The target is the effector component of propane 2-monooxygenase, from the Terrabacteria group: MSSMQFGAATEFSNKCGVTLMNTPIGRVVAEVMGAKEGVELTEYPSMIRVDGVKLLSFDYDELTEALGEEFDGSIFEEISSTHYGRMVHLDDKTMLFASPEDAAEYIGFDLTAK

The starting binder was an antibody Fv: VH: QVQLQESGPGLVKPSETLSLTCTVSGFSGIPLTIHWVRQAPGKGLEWLGVINPLLRPYYNTPFTSRLTISVDTSKNQFSLKLSSVTAADTAVYYCARLFVFDPPHWGQGTLVTVSS VL: EIVLTQSPDFQSVTPKEKVTITCRASQSVSNKLHWYQQKPDQSPKLLIKHANELESGIPSRFSGSGSGTDFTLTINSLEAEDAATYYCQQSRGKRYTFGQGTKLEIK

Co-folded model of the target and the binder:
Amino acid sequence: MSSMQFGAATEFSNKCGVTLMNTPIGRVVAEVMGAKEGVELTEYPSMIRVDGVKLLSFDYDELTEALGEEFDGSIFEEISSTHYGRMVHLDDKTMLFASPEDAAEYIGFDLTAK
Amino acid sequence: QVQLQESGPGLVKPSETLSLTCTVSGFSGIPLTIHWVRQAPGKGLEWLGVINPLLRPYYNTPFTSRLTISVDTSKNQFSLKLSSVTAADTAVYYCARLFVFDPPHWGQGTLVTVSS
Amino acid sequence: EIVLTQSPDFQSVTPKEKVTITCRASQSVSNKLHWYQQKPDQSPKLLIKHANELESGIPSRFSGSGSGTDFTLTINSLEAEDAATYYCQQSRGKRYTFGQGTKLEIK
């Protein structure tokens, strides 16, 4: 229970998450991420939600090995739809941060402007 | 918790087709990448091929004309067929999940002898 | 095809000594090089992943190094239970390969 009144506990979201297609590729990504600490999976008929604490890191080398096919940012974009948190696309991974401040060190621009 | 078990005939005649099944348990609902590896008596490990979650097989080059790897996803059963076998195909055959970001899982291996 | 060549093929070693096994790849495999131990009548067992990451449950006397084409497995202070055959394996592409193996025996 959060309140603007003095003494009330303020709830913080330190969560981030992405919605993936429930396809063979999406399921491989979900399984890899779901084995990691703090990651929760919610499966729907057409989608899989991946929720993490503070950071989700989608390492392309790891996903390529799990899939047995090349996995890159283009494929990640094809299978993902909505997300919450700040997403950063790098050459070798996609990172999804709960906090924009944590994401700032991975790009050369101020993320708080977005 | 994941278990892989190879099964099939232990003896195959030359020129016939070697046929093996790998049954995977301890998994539910998610396609697997399963590799096949063999080892001739007293020799090293030889990678044969793989089938990935997109149902795409990849074969070691010398085997592309003789080897078929497939899966029945409804049963989590993976199949290996090697045609036109000779004595050189006598080996222990393994199925394995070689994903090193988790502990890898190997079957116990099954010996197949090619002899008339 | 990426060929992995191990050296030596065979080594007889005194307990407590340091053992070094090398693996050379015919083309770069980046860090996608792994080391397995196999004892007679057993399935292979992963020791080192991604060139230098020790697998959980493996004694710290095992270590790996290298990148690209040249890789080394080191056993510091060999123990009797380390008598086995050792294989390097690459996973860079869709088609994996194993080295030919290095057999270690105890003197």

The site spanned two helical stretches, one carrying Pro24, Ile25, Val28, Glu31 and Val32, the other Asp61, Glu62, Glu65, Ala66 and Leu67, followed by a loop with Gly68 and Glu69. Binder residues are prefixed H: (heavy) or L: (light) and numbered sequentially along each chain; target residues have no prefix. All structures and outcomes here were computed, not measured. Each step modified the baseline, the best design so far.

## Step 1: H:P31L and H:F101I

H:Pro31 in CDR-H1 grazed Arg27, while H:Phe101 in CDR-H3 rested against Glu62 and Glu65. The model rated the variant far less likely to bind. It had no reliable pose, and neither substitution could be singled out.

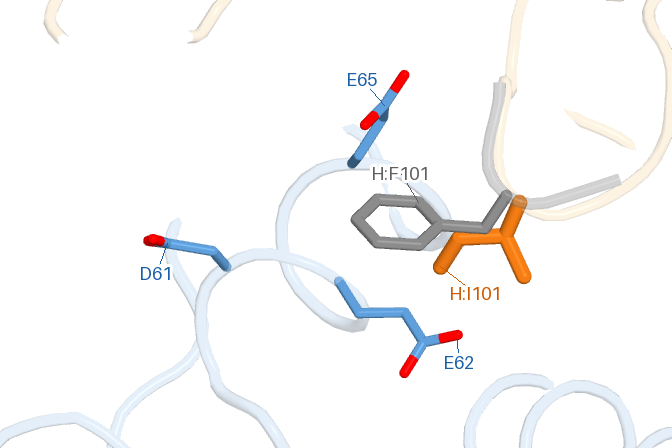
H:F101I overlaid on the earlier pose near Asp61, Glu62 and Glu65, with the old side chain gray, the new orange and target residues blue. Here and below, any dashes link polar atoms that lie close in one sampled model; the text goes by what most predictions agree on, which may be fewer bonds.

## Step 2: H:F99S

H:Phe99 in CDR-H3 lay against Val32, Glu62, Glu65 and Ala66. Predicted binding became far less likely. No convincing pose emerged, suggesting that this particular design depended on the ring's packing.

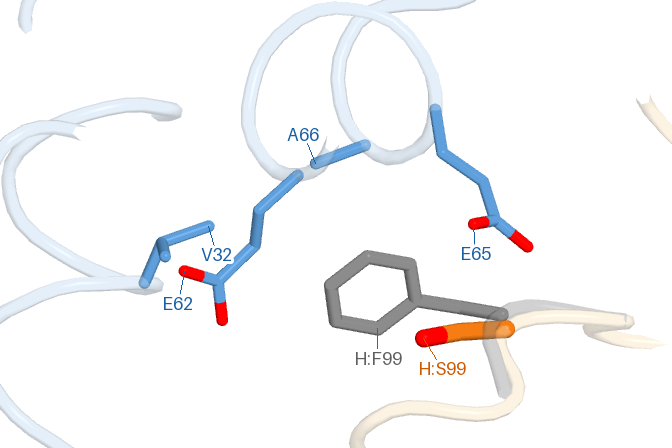
H:F99S overlaid on the earlier pose near Val32, Glu62, Glu65 and Ala66.

## Step 3: H:N52L and L:Y96H

H:Asn52 in CDR-H2 hydrogen-bonded to Glu69 and the Gly68 backbone; L:Tyr96 in CDR-L3 brushed Glu65. This pair was far less likely to bind, by the model, and its placement was uncertain. Leucine's side chain cannot form hydrogen bonds, which may have contributed.

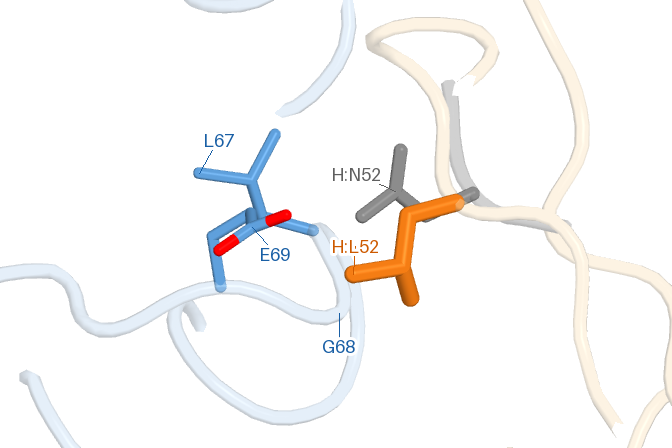
H:N52L overlaid on the earlier pose near Leu67, Gly68 and Glu69.

## Step 4: H:R97Y

H:Arg97 in CDR-H3 only just reached Glu31. Tyrosine made binding far less likely in the model, leaving no dependable pose. So faint a contact hardly explains this, though positive charge may help near an acidic site.

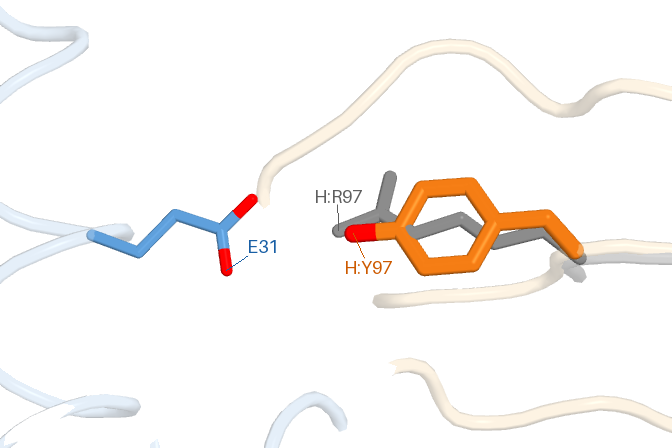
H:R97Y overlaid on the earlier pose near Glu31.

## Step 5: H:I30T and L:E53Q

H:Ile30 in CDR-H1 leaned on Glu31; L:Glu53 in CDR-L2 had no lasting target contact. The model judged binding far less likely. Without a trustworthy pose, the cause remained unclear.

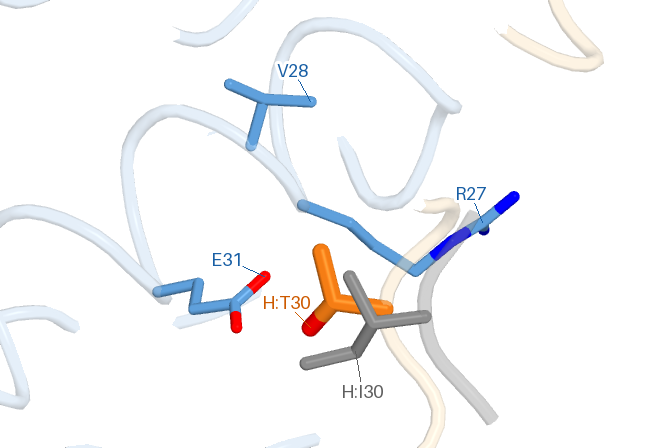
H:I30T overlaid on the earlier pose near Arg27, Val28 and Glu31.

## Step 6: H:Y58N and L:Y96R

H:Tyr58 in CDR-H2 packed against and hydrogen-bonded to Glu69, while L:Tyr96 skimmed Glu65. Binding was predicted to be far less likely, with no settled pose. Asparagine may have been too short to reach Glu69, but either substitution could have been responsible.

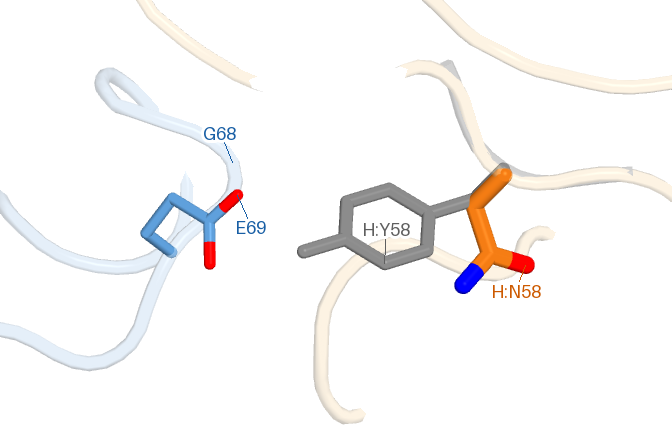
H:Y58N overlaid on the earlier pose near Gly68 and Glu69.

## Step 7: H:V100T

H:Val100 in CDR-H3 made glancing contact with Glu65. The variant was more likely to bind, by the model, and became the baseline. H:Thr100 hydrogen-bonded to Glu65, so the gain probably came from offering the carboxylate a hydroxyl while keeping valine's shape.

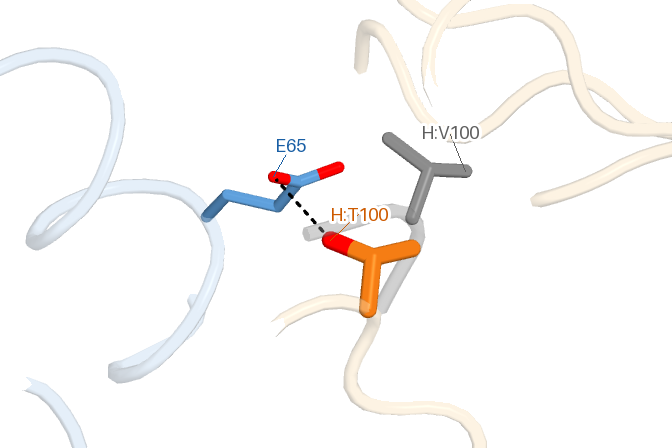
H:V100T beside Glu65.

## Step 8: H:T33N and H:F99Y

In this baseline, H:Thr33 in CDR-H1 grazed Ala66, and H:Phe99 packed against it. The model found binding more likely, and both substitutions were kept. H:Asn33 hydrogen-bonded to the Glu65 backbone, while H:Tyr99 covered Glu65 and Ala66. Either the amide's reach or the ring's packing could have helped.

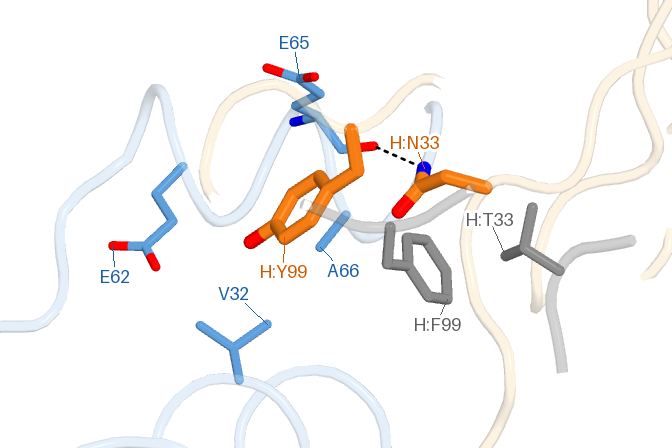
H:T33N and H:F99Y near Val32, Glu62, Glu65 and Ala66.

## Step 9: H:N33I

H:Asn33 held the Glu65 backbone through a hydrogen bond. With isoleucine, predicted binding was less likely. H:Ile33 settled against Ala66 and Leu67, but nonpolar contact apparently could not repay the lost bond.

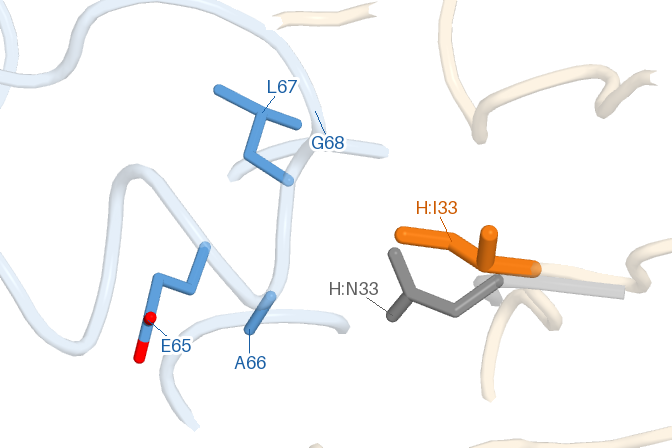
H:N33I near Glu65, Ala66 and Leu67, with the old binder overlaid on the new pose.

## Step 10: H:Y99M and L:K32Y

H:Tyr99 lay on Glu65 and Ala66, and L:Lys32 in CDR-L1 formed a salt bridge with Asp61. The model rated this pair less likely to bind.

H:Met99 only brushed Glu31 and Ala66, while L:Tyr32 hydrogen-bonded to the Asp61 and Glu62 backbones. Losing the salt bridge, along with backbone hydrogen bonds linking H:Asn33 and H:Thr100 to Glu65, may have outweighed the new contacts.

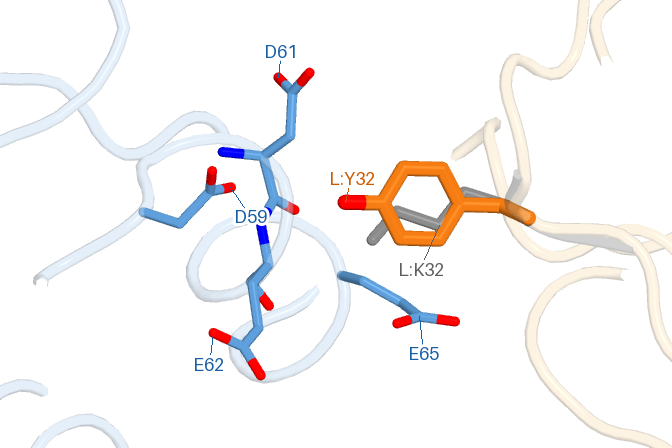
L:K32Y near Asp61, Glu62 and Glu65, with the old binder overlaid on the new pose.

## Step 11: H:P53F

H:Pro53 in CDR-H2 nestled against Val28 and Leu67. Binding became less likely in the model. H:Phe53 reached Pro24, Arg27 and Val28 but left Leu67, perhaps because it was too large for proline's spot.

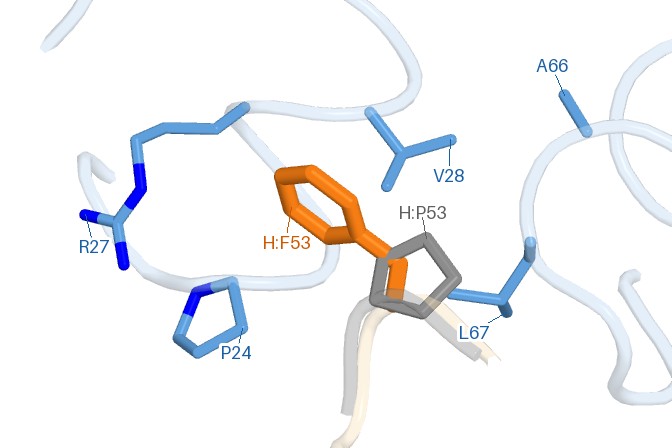
H:P53F near Pro24, Arg27, Val28 and Leu67.

## Step 12: H:L54P and H:Y58H

H:Leu54 in CDR-H2 covered Pro24, Ile25 and Leu67, while H:Tyr58 hydrogen-bonded to Glu69. The result was far less likely to bind, by the model. The pose changed, and neither new residue kept a steady contact. Lost packing, the lost bond or a loop bent by proline could each have contributed.

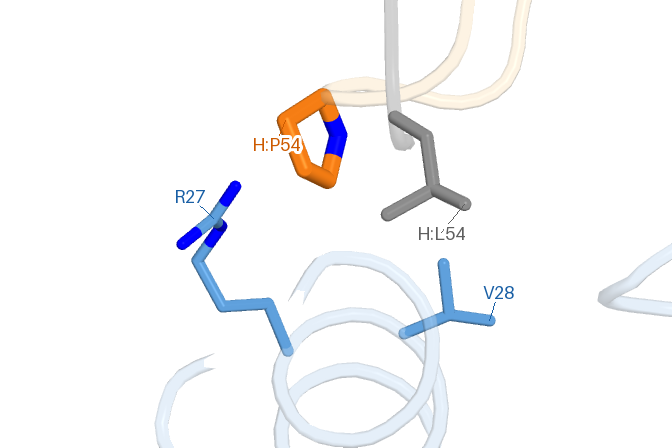
H:L54P with Arg27 and Val28, the old binder overlaid on the new pose.

## Step 13: H:L54I and H:L98Y

H:Leu54 occupied that same hydrophobic patch, and H:Leu98 in CDR-H3 skimmed Glu65. Predicted binding was far less likely. H:Ile54 touched Glu69 instead, H:Tyr98 found no stable partner, and backbone hydrogen bonds involving Glu65 disappeared. The patch may need leucine's shape, although the bulky tyrosine could also have disturbed CDR-H3.

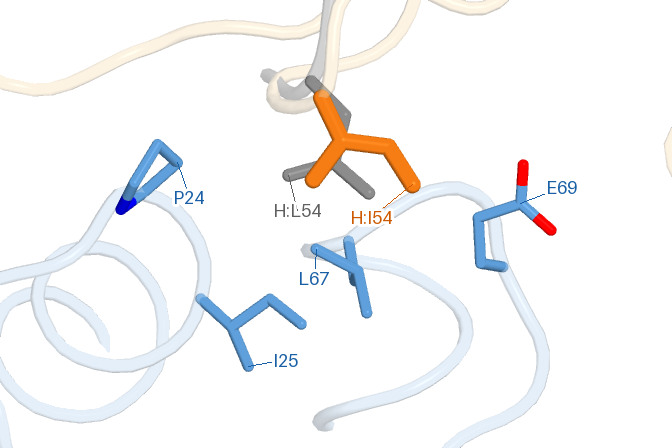
H:L54I near Pro24, Ile25, Leu67 and Glu69.

## Step 14: H:F101Y

H:Phe101 rested on Glu62 and Glu65. The model found binding about as likely as before, so the baseline stayed. Tyrosine kept those contacts, its hydroxyl apparently adding little.

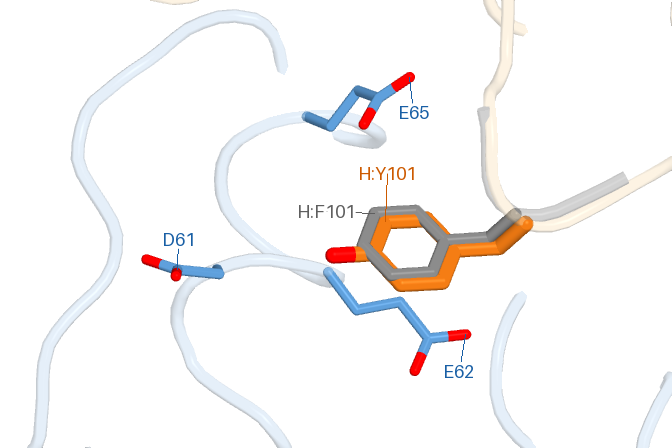
H:F101Y near Asp61, Glu62 and Glu65.

## Step 15: H:I30V

The backbone of H:Ile30 hydrogen-bonded to Glu31. The predicted chance of binding was essentially unchanged, and isoleucine was retained. H:Val30 merely grazed Glu31, but H:Pro31 gained packing against Val28, Glu31 and Val32, possibly compensating.

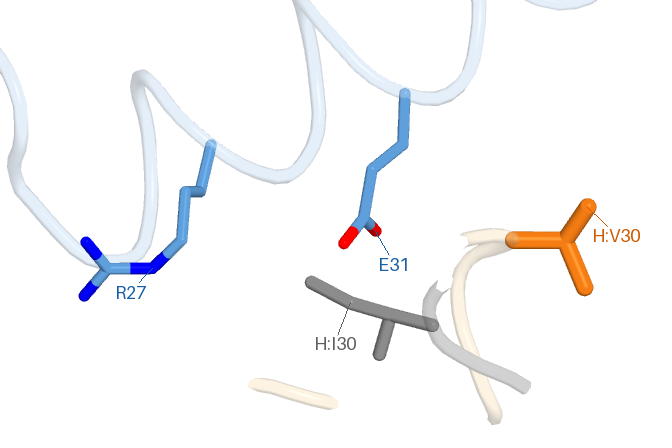
H:I30V near Arg27 and Glu31.

## Step 16: H:P53V

H:Pro53 sat against Val28 and Leu67. Valine left the design less likely to bind, by the model. It touched the same residues, so contacts do not explain the drop; proline's rigidity may help shape the loop.

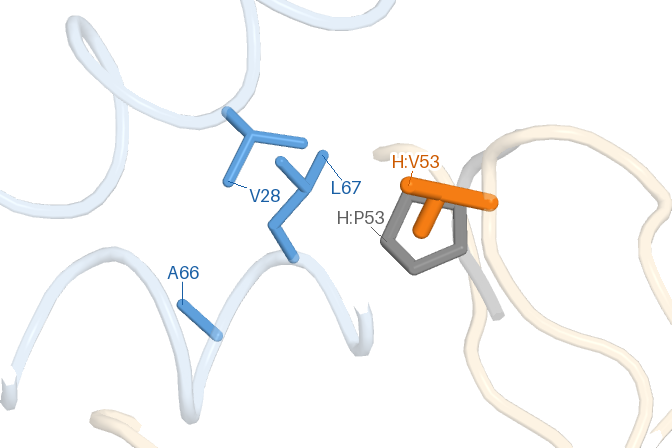
H:P53V near Val28, Ala66 and Leu67.

## Step 17: H:I30T and H:T100V

H:Ile30 hydrogen-bonded to Glu31 through its backbone, and H:Thr100 to Glu65 through both backbone and side chain. The model judged the variant less likely to bind. H:Thr30 only brushed Arg27 and Glu31, and H:Val100 met Glu65 without hydrogen bonds, although H:Arg97 gained a salt bridge to Glu31. This fits the hydroxyl's apparent value in step 7, but H:I30T may share the blame.

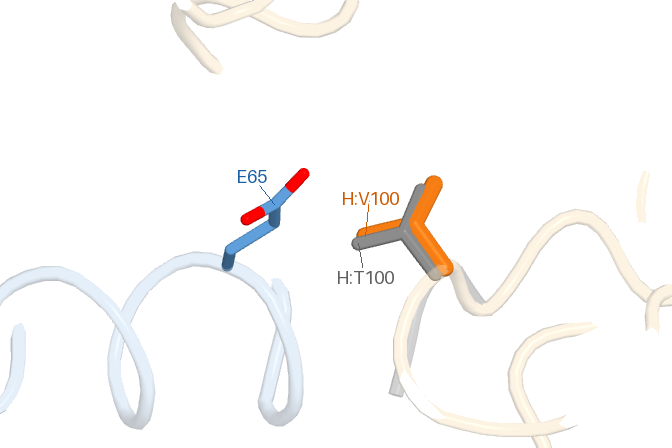
H:T100V beside Glu65, with the old binder overlaid on the new pose.

## Step 18: H:Y99S and L:Y96W

H:Tyr99 packed against Glu65 and Ala66, while L:Tyr96 scarcely reached Glu65. Predicted binding became more likely, and the pair entered the baseline.

H:Ser99 only grazed Glu65, but L:Trp96 lay against it, and H:Pro31 gained contact with Val28, Glu31 and Ala66. Serine had been very costly in step 2, so the larger tryptophan or the hydrogen bonds acquired since may have made a ring at H:99 dispensable.

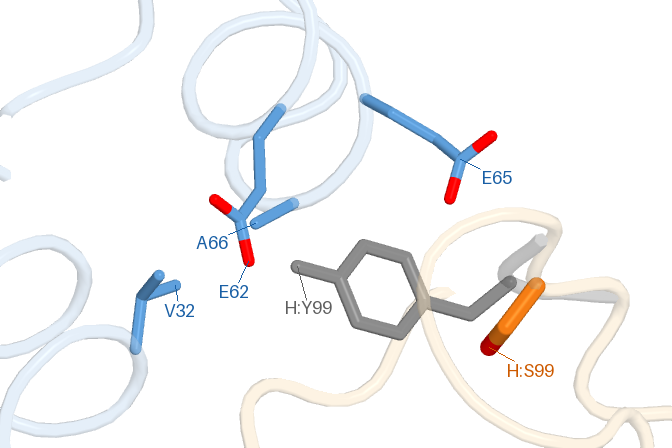
H:Y99S near Val32, Glu62, Glu65 and Ala66.

## The resulting design

The best design carried H:T33N, H:F99S, H:V100T and L:Y96W. It had a confidently predicted interface and was far more likely to bind than the start, by the model: VH: QVQLQESGPGLVKPSETLSLTCTVSGFSGIPLNIHWVRQAPGKGLEWLGVINPLLRPYYNTPFTSRLTISVDTSKNQFSLKLSSVTAADTAVYYCARLSTFDPPHWGQGTLVTVSS VL: EIVLTQSPDFQSVTPKEKVTITCRASQSVSNKLHWYQQKPDQSPKLLIKHANELESGIPSRFSGSGSGTDFTLTINSLEAEDAATYYCQQSRGKRWTFGQGTKLEIK

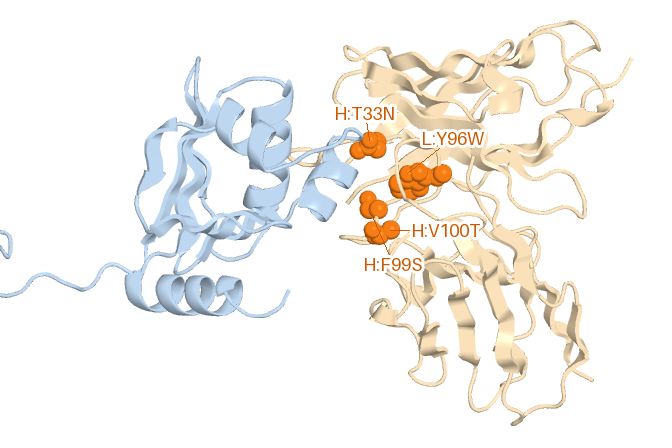
The final complex, with the target pale blue, the binder pale orange and side chains that differ from the start as orange spheres.

## What this target wants

The predictions favor hydrogen-bond donors around Glu65: threonine at H:100 for its carboxylate, and asparagine at H:33 for the backbone there and at Ala66. Aromatic packing accompanies them, from phenylalanine or tyrosine at H:101 and tryptophan at L:96, the latter tested only with H:Ser99.

On the hydrophobic patch of Pro24, Ile25, Val28 and Leu67, the model prefers H:Pro53 and H:Leu54, with H:Pro31 alongside. The other acidic residues suit polar or positive partners: H:Asn52, H:Arg56, H:Tyr58 and L:Lys94 for Glu69, and L:Lys32 for Asp61, though none of these partners was tested alone.

The predictions argue against swapping hydrogen-bond donors for nonpolar side chains, reshaping H:53 and H:54, or replacing H:Arg97 with tyrosine. Removing the ring at H:99 looks risky without support elsewhere in the interface.